User: The target is a DUF2249 domain-containing protein from Haloglomus.

Target sequence: MSRARRLPEFEHAPTDRPRERLDHVEAGPPTPLKETLERLVELPDETVLVQFNDRAPQHLYPKLDDRGYEFETVTADDVAVTAIWK

Starting binder: LKLKRIFEPKNLGGEAVLEVLYDAEDYLEKKLLELPKISERDFEEIREKFEEMVRTRRRIRRKVKRGEKDYEEDYRRAYRLAESIYRIIERN

Predicted structure:
């Protein structure tokens, strides 16, 4: 709780919307990809999904593009943080 | 085949070891995603091994950042996990 991951400063991601976190830093493939896409199906349109991953989730990006999502990844402190929104 | 060539480094520095492991993870995930079907049991086995492989590589990364040199056993563990994942993928 007191050690929850800090959100980095994003250049493009909305700052005025609710955020939901999804922490996959210690998960291995294909869990980060599968769970992220599954959650996006149910996520309210106004909510930004913030996914924490060990590295930039390269296989996720084409699938986000195909589904019409915008996204931004910032890497800091050995964690890749991807904001996903519509 | 290609996995064996990737994983035969000797006297590699920590950054080179990490690059090899990153490449292996990317290759294996691509192969897994390309499978037309896979049994639930094999999928779960791959998922568990991949999770352990990532944890092992993260341990190596922490050691490299701290200047520690005792990651050879970690690397061999990650290599064996990668081989195991590859073999499960191949039989499907």
């Amino acid at each position: 709780m007191s050690r929850a991951r800090r959100l980095p400063e994003f250049e493009h991601a909305p700052t005025d919307r609710p955020r939901e976190r999804l922490d996959h830093v210690e998960a291995g493939p294909p869990t980060p990809l599968k769970e992220t896409l599954e959650r996006l199906v149910e996520l309210p349109d106004e909510t930004v999904l913030v996914q924490f991953n060990d590295r930039a989730p390269q296989h996720l990006y084409p699938k986000l593009d195909d589904r019409g999502y915008e996204f931004e990844t910032v890497t800091a402190d050995d964690v890749a943080v991807t904001a996903i929104w519509k | 085949l290609k996995l064996k060539r990737i994983f035969e480094p000797k006297n590699l520095g920590g950054e080179a070891v990490l690059e090899v492991l990153y490449d292996a993870e990317d290759y294996l995930e691509k192969k897994l995603l390309e499978l037309p079907k896979i049994s639930e049991r094999d999928f779960e086995e791959i998922r568990e091994k991949f999770e352990e492989m990532v944890r092992t590589r993260r341990r190596i990364r922490r050691k490299v950042k701290r200047g520690e040199k005792d990651y050879e056993e970690d690397y061999r563990r990650a290599y064996r996990l990668a081989e195991s994942i590859y073999r499960i993928i191949e039989r499907n």

All structures and binding outcomes here are computed, not measured.

If we introduce L1N, E51R and R57K, should we expect the binder to improve?

Model: No, expect no meaningful change. Binder E51 only grazes target E26, A27 and G28, while the new R51 rests against A27. On helix 3, K57 behaves like the arginine it replaces, forming a salt bridge with target D54 near the like-charged target R55. Binder position 1, in a loop, has no steady contact either way. The starting design remains the reference.

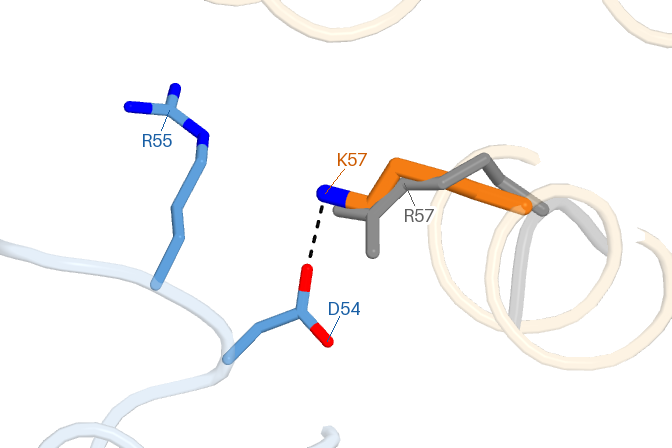
R57K is shown beside target D54 and R55, with the old side chain gray, the new one orange and target residues blue. These views use one predicted model apiece and draw its polar contacts as dashes; only those that persist from model to model count as bonds in the text.

User: Might a candidate with Y22F and K30G bind more poorly?

Model: No, it is predicted to bind better and becomes the reference. Both mutations lie on helix 2. F22 lacks tyrosine's hydroxyl but still lies against target R55, and position 30 only skims target H59 before and after. Binder D26 gains a backbone hydrogen bond to H59, and binder E25 is no longer close to the like-charged target D54, although the salt bridge from binder R55 to target E26 is lost. Helix 2 may sit more comfortably, but neither mutation can be credited alone.

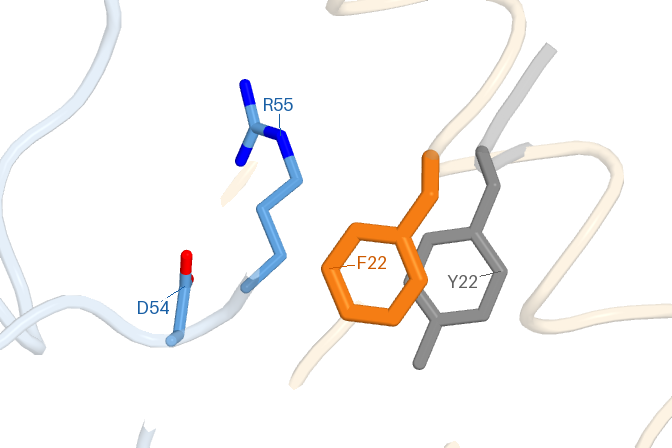
Y22F is shown with target D54 and R55.

User: How would you characterise the impact of E29L on the bound state?

Model: It is predicted to be destabilised, so the reference keeps E29. This helix 2 glutamate fits against target P29 and H59. Leucine retains both contacts and adds target P30, while binder E19 gains a salt bridge with target R55. Those additions do not explain the decline, though the site may prefer a polar tip.

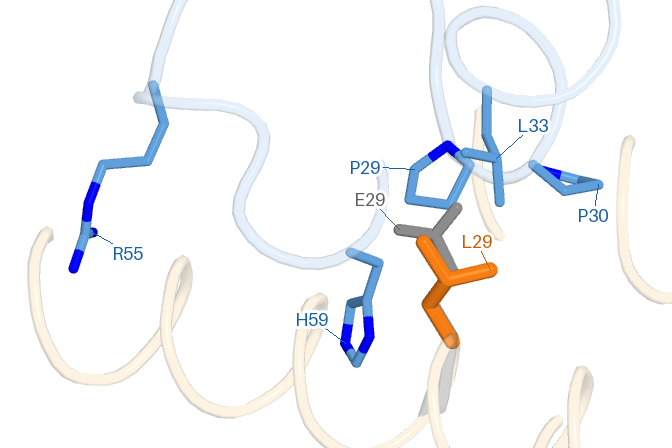
E29L is shown among target P29, P30, L33, R55 and H59.

User: Is E29D with L32Q harmful or helpful to the complex?

Model: Very harmful, by prediction, and the reference stands. Binder E29 meets target P29 and H59, and L32, a turn along helix 2, meets target P30. The candidate cannot be placed reliably, so its contacts are unknown. Aspartate shortens one side chain and glutamine makes the other polar, and either could spoil the fit against the prolines.

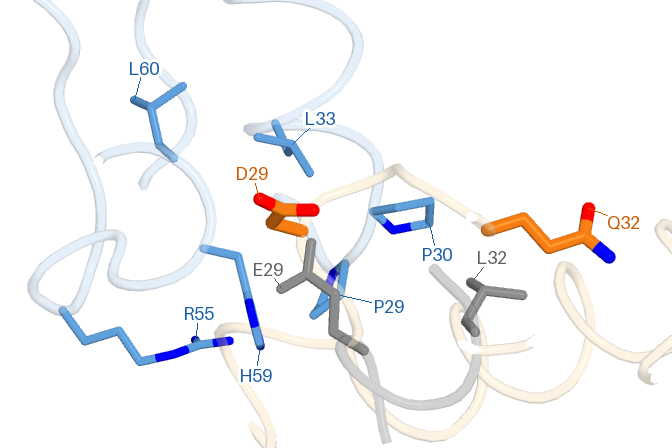
E29D and L32Q are overlaid on the reference pose beside target P29, P30, L33, R55, H59 and L60.

User: If we introduce E29M alone, should we expect an improvement?

Model: No, expect a large decline, so E29 stays. Its contacts with target P29 and H59 give way to an uncertain binding arrangement. With both leucine and methionine faring worse, a reasonable inference is that nonpolar bulk cannot stand in for glutamate here.

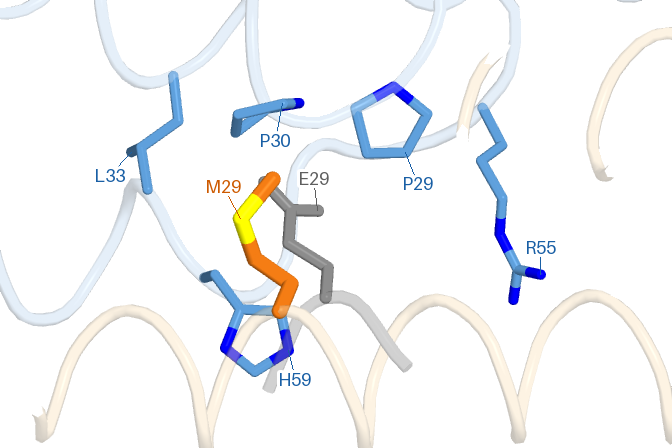
E29M is shown with target P29, P30, L33, R55 and H59.

User: Might the E51Q candidate bind the target more poorly?

Model: No, better binding is expected, and it becomes the reference. On helix 3, E51 merely brushes target G28, whereas Q51 hydrogen-bonds to the backbone of target E26 and G28. Glutamine has similar reach, but its neutral amide can donate as well as accept hydrogen bonds, which probably suits this loop.

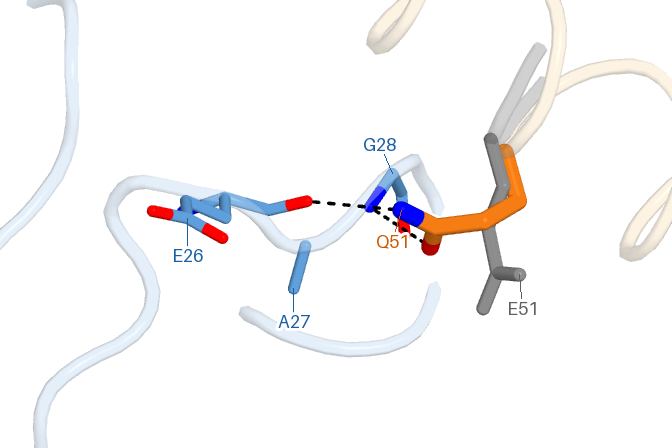
E51Q is shown beside target E26, A27 and G28.

User: What impact does R77E have on the bound state?

Model: It is predicted to be essentially unaltered, and the reference is kept. Binder position 77 is on helix 4 and has no steady target contact with either residue, which probably explains why reversing its charge matters so little.

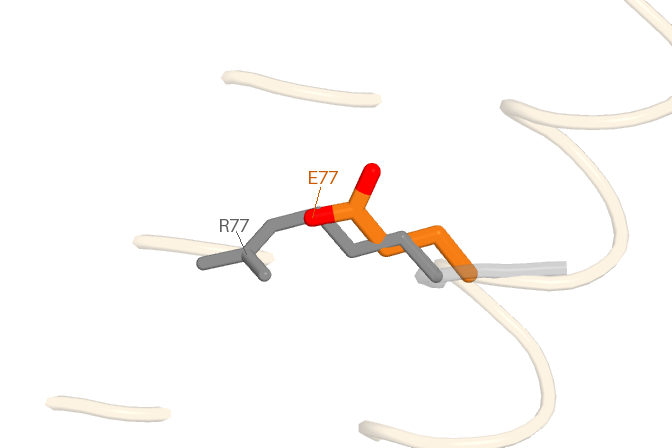
R77E is shown with no target residue near enough to draw.

User: Is F50Y with V54A harmful or helpful?

Model: The pair is predicted to be very harmful and is not kept. In the reference, helix 3 sets F50 against target P29, while V54 lightly touches the target loop from E26 to P29. No dependable pose emerges for the candidate. Adding a hydroxyl and shrinking a neighbouring side chain could each disturb this nonpolar patch, but their effects cannot be separated.

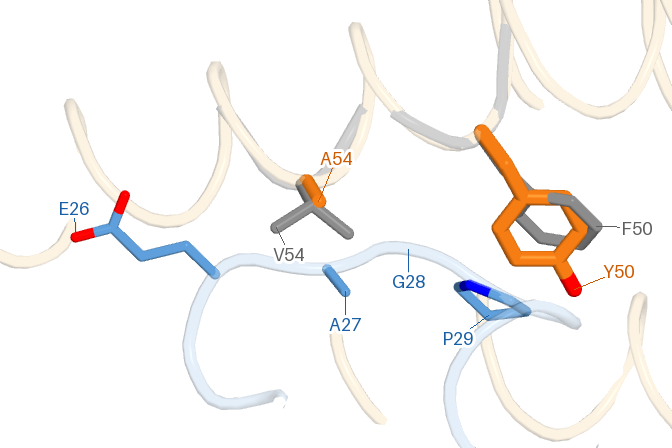
F50Y and V54A are overlaid on the reference pose beside target E26, A27, G28 and P29.

User: If we introduce E25F and D26H, should the binder improve?

Model: No, expect a steep decline, leaving the reference unchanged. Both helix 2 acids form salt bridges with target R55, and D26 also hydrogen-bonds to target Q58 and has a backbone hydrogen bond with target H59. The candidate has no convincing placement, plausibly because the target arginine loses two negative partners at once.

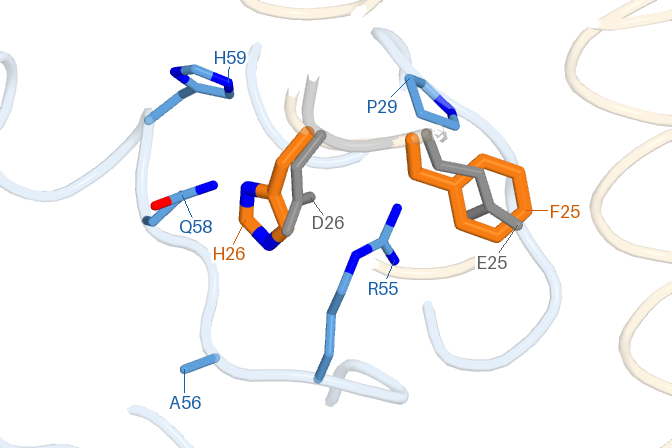
E25F and D26H are overlaid on the reference pose beside target P29, R55, A56, Q58 and H59.

User: Might P36E with K65R weaken binding?

Model: No, this candidate is predicted to bind better and becomes the reference. Binder loop position 36 has no steady target contact before or after, and R65 on helix 3 keeps lysine's salt bridge with target D78. Arginine can engage a carboxylate through paired hydrogen bonds, but the contacts neither explain the gain nor assign it to one mutation.

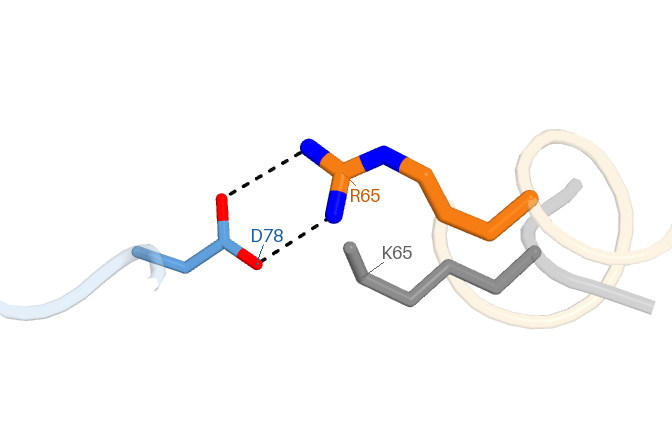
K65R is shown with target D78.

User: How would you characterise the impact of E25K with L32Y?

Model: The modelled bound state is strongly destabilised, so the reference stays. Binder E25 pairs with target R55 and binder L32 rests on target P30, but the candidate's placement is too uncertain to describe. Lysine could repel the arginine, and tyrosine could crowd the proline. Either or both may be responsible.

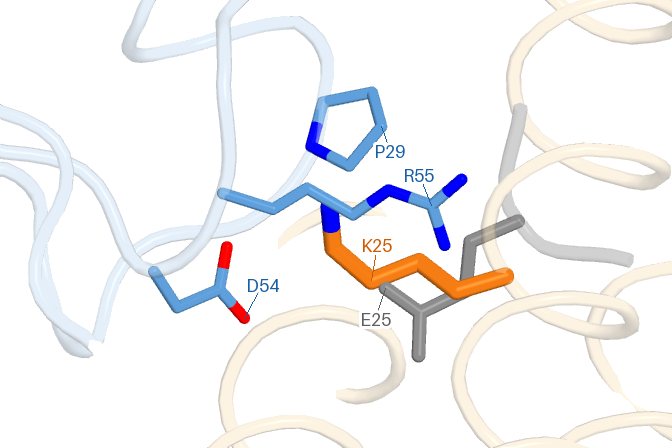
E25K is shown with target P29, D54 and R55.

User: Is R47M harmful or helpful to the complex?

Model: Very harmful in the prediction, so the reference retains R47. This helix 3 arginine only grazes target P29 and T31, and methionine touches those and P30 just as lightly. Farther along the helix, binder R61 loses its salt bridge with target D54. That may contribute, but the local contacts do not account for so large a drop.

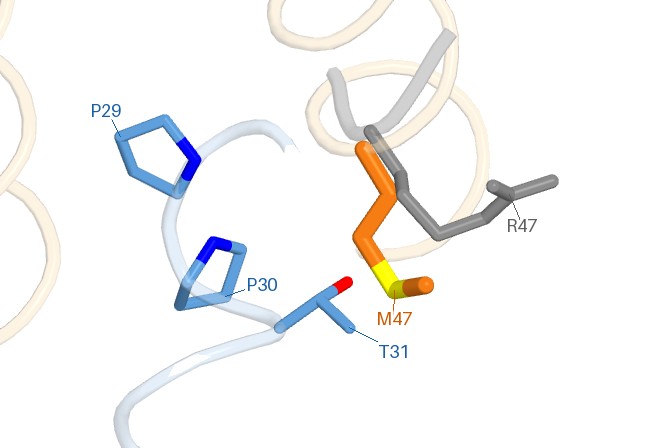
R47M is shown beside target P29, P30 and T31.

User: If we introduce F22Y and R65E, should we expect an improvement?

Model: No, expect a large decline, and neither is carried forward. The restored Y22 only brushes target R55, against which F22 sits closely. At binder position 65, a salt bridge with target D78 gives way to two neighbouring negative charges. Repulsion and looser packing are both plausible costs.

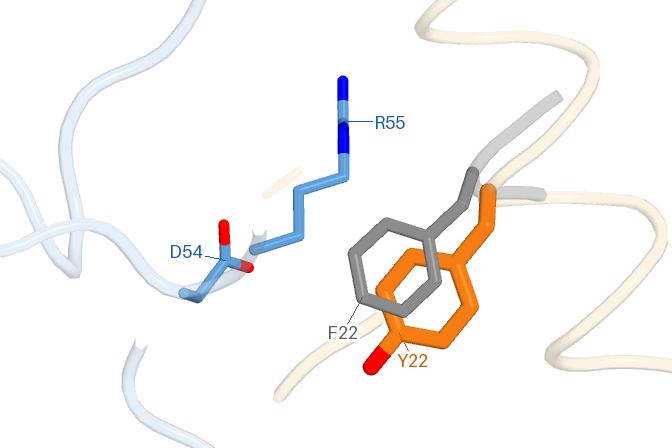
F22Y is shown with target D54 and R55.

User: Might a candidate combining L1N, R57K and R77E bind more poorly?

Model: No, it is expected to bind better and becomes the reference. Binder positions 1 and 77 still lack steady contacts, and K57 keeps the salt bridge with target D54, near target R55. Binder E25 gains packing against target P29, as does binder D26 against target R55. However, E25 also approaches the like-charged D54, and binder R58 and R61 lose their salt bridges to D54. These mixed changes give no clear explanation. All three mutations appear in earlier, roughly neutral candidates, so their effect may depend on the surrounding sequence.

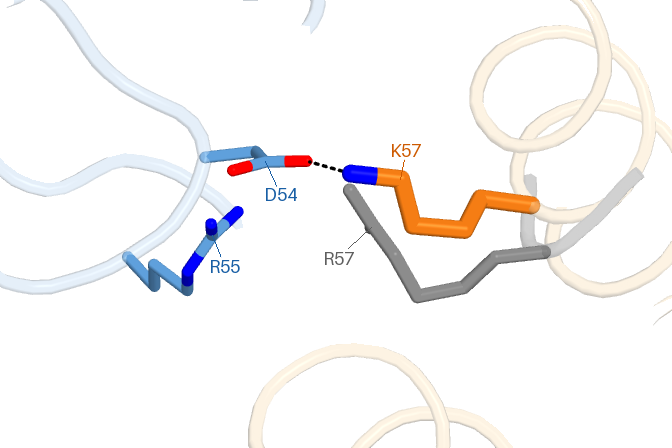
R57K is shown beside target D54 and R55.

User: How do V54Q and R58V affect the bound state?

Model: Its predicted stability is about the same, so the reference holds. On helix 3, V54 touches target E26, while Q54 hydrogen-bonds to that residue's backbone and lies along target E26, A27 and G28. Meanwhile, V58 gives up arginine's salt bridge with E26, and binder L32 loses contact with target P30. The gains and losses may cancel.

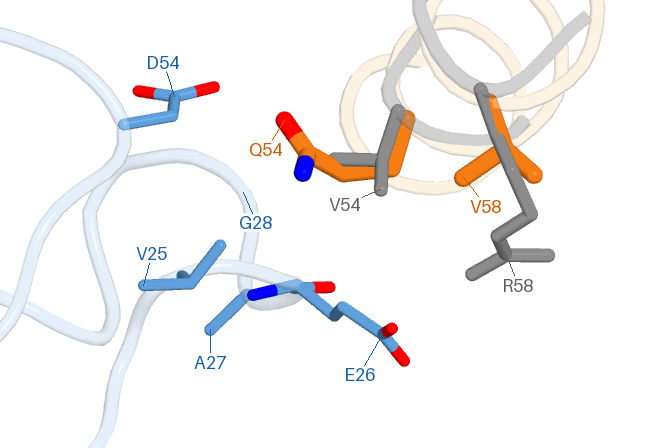
V54Q and R58V are shown with target V25, E26, A27, G28 and D54.

User: Is E25Y with R47L harmful or helpful?

Model: It is predicted to be very harmful and is not adopted. In the reference, E25 lies against target P29 and forms a salt bridge with target R55, while R47 leans on target P30. The candidate yields no trustworthy pose. Both mutations remove a charge, and every earlier candidate altering either position also falls sharply, so both may matter.

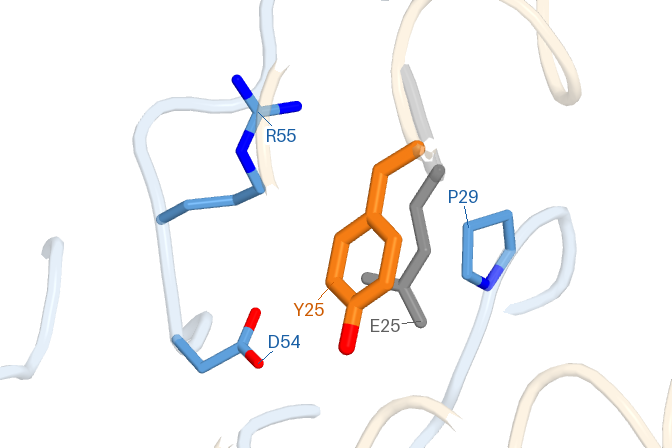
E25Y is shown with target P29, D54 and R55.

User: Which design is best overall?

Model: The reference carrying L1N, Y22F, K30G, P36E, E51Q, R57K, K65R and R77E. It is predicted to bind far better than the start, with a confidently modelled interface.

Its sequence: NKLKRIFEPKNLGGEAVLEVLFDAEDYLEGKLLELEKISERDFEEIREKFQEMVRTKRRIRRKVRRGEKDYEEDYREAYRLAESIYRIIERN

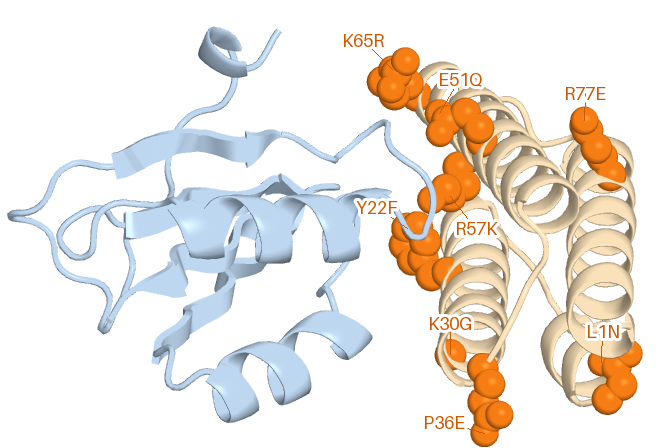
The final complex is shown with the target pale blue, the binder pale orange and side chains that differ from the start as orange spheres.

User: What does this target want from a binder?

Model: The predictions favor an interface carried by binder helices 2 and 3. On helix 2, they favor acidic E25 and D26 and aromatic F22 around target R55, with glutamate at 29 against target P29 and H59, and G30 making a backbone hydrogen bond with H59. Nonpolar binder L32, F43 and F50 cover target P29 and P30, joined by R47, while binder L33 meets target L33 and H59.

On helix 3, the clearest single gain is glutamine at 51, whose amide reaches the backbone of target E26 and G28. Basic K57, R58 and R61 pair with target D54, E26 and D78 respectively, although R58 can be traded away alongside V54Q. A basic residue also seems preferable at 65, though its D78 salt bridge is not a steady feature of the final model.

The predictions argue most directly against leucine or methionine at binder position 29 and methionine at 47. On the weaker evidence of paired mutations, they also favor keeping the acids at 25 and 26, and avoiding polar or bulky replacements for L32, the F50Y and V54A combination, and a negative charge facing target D78.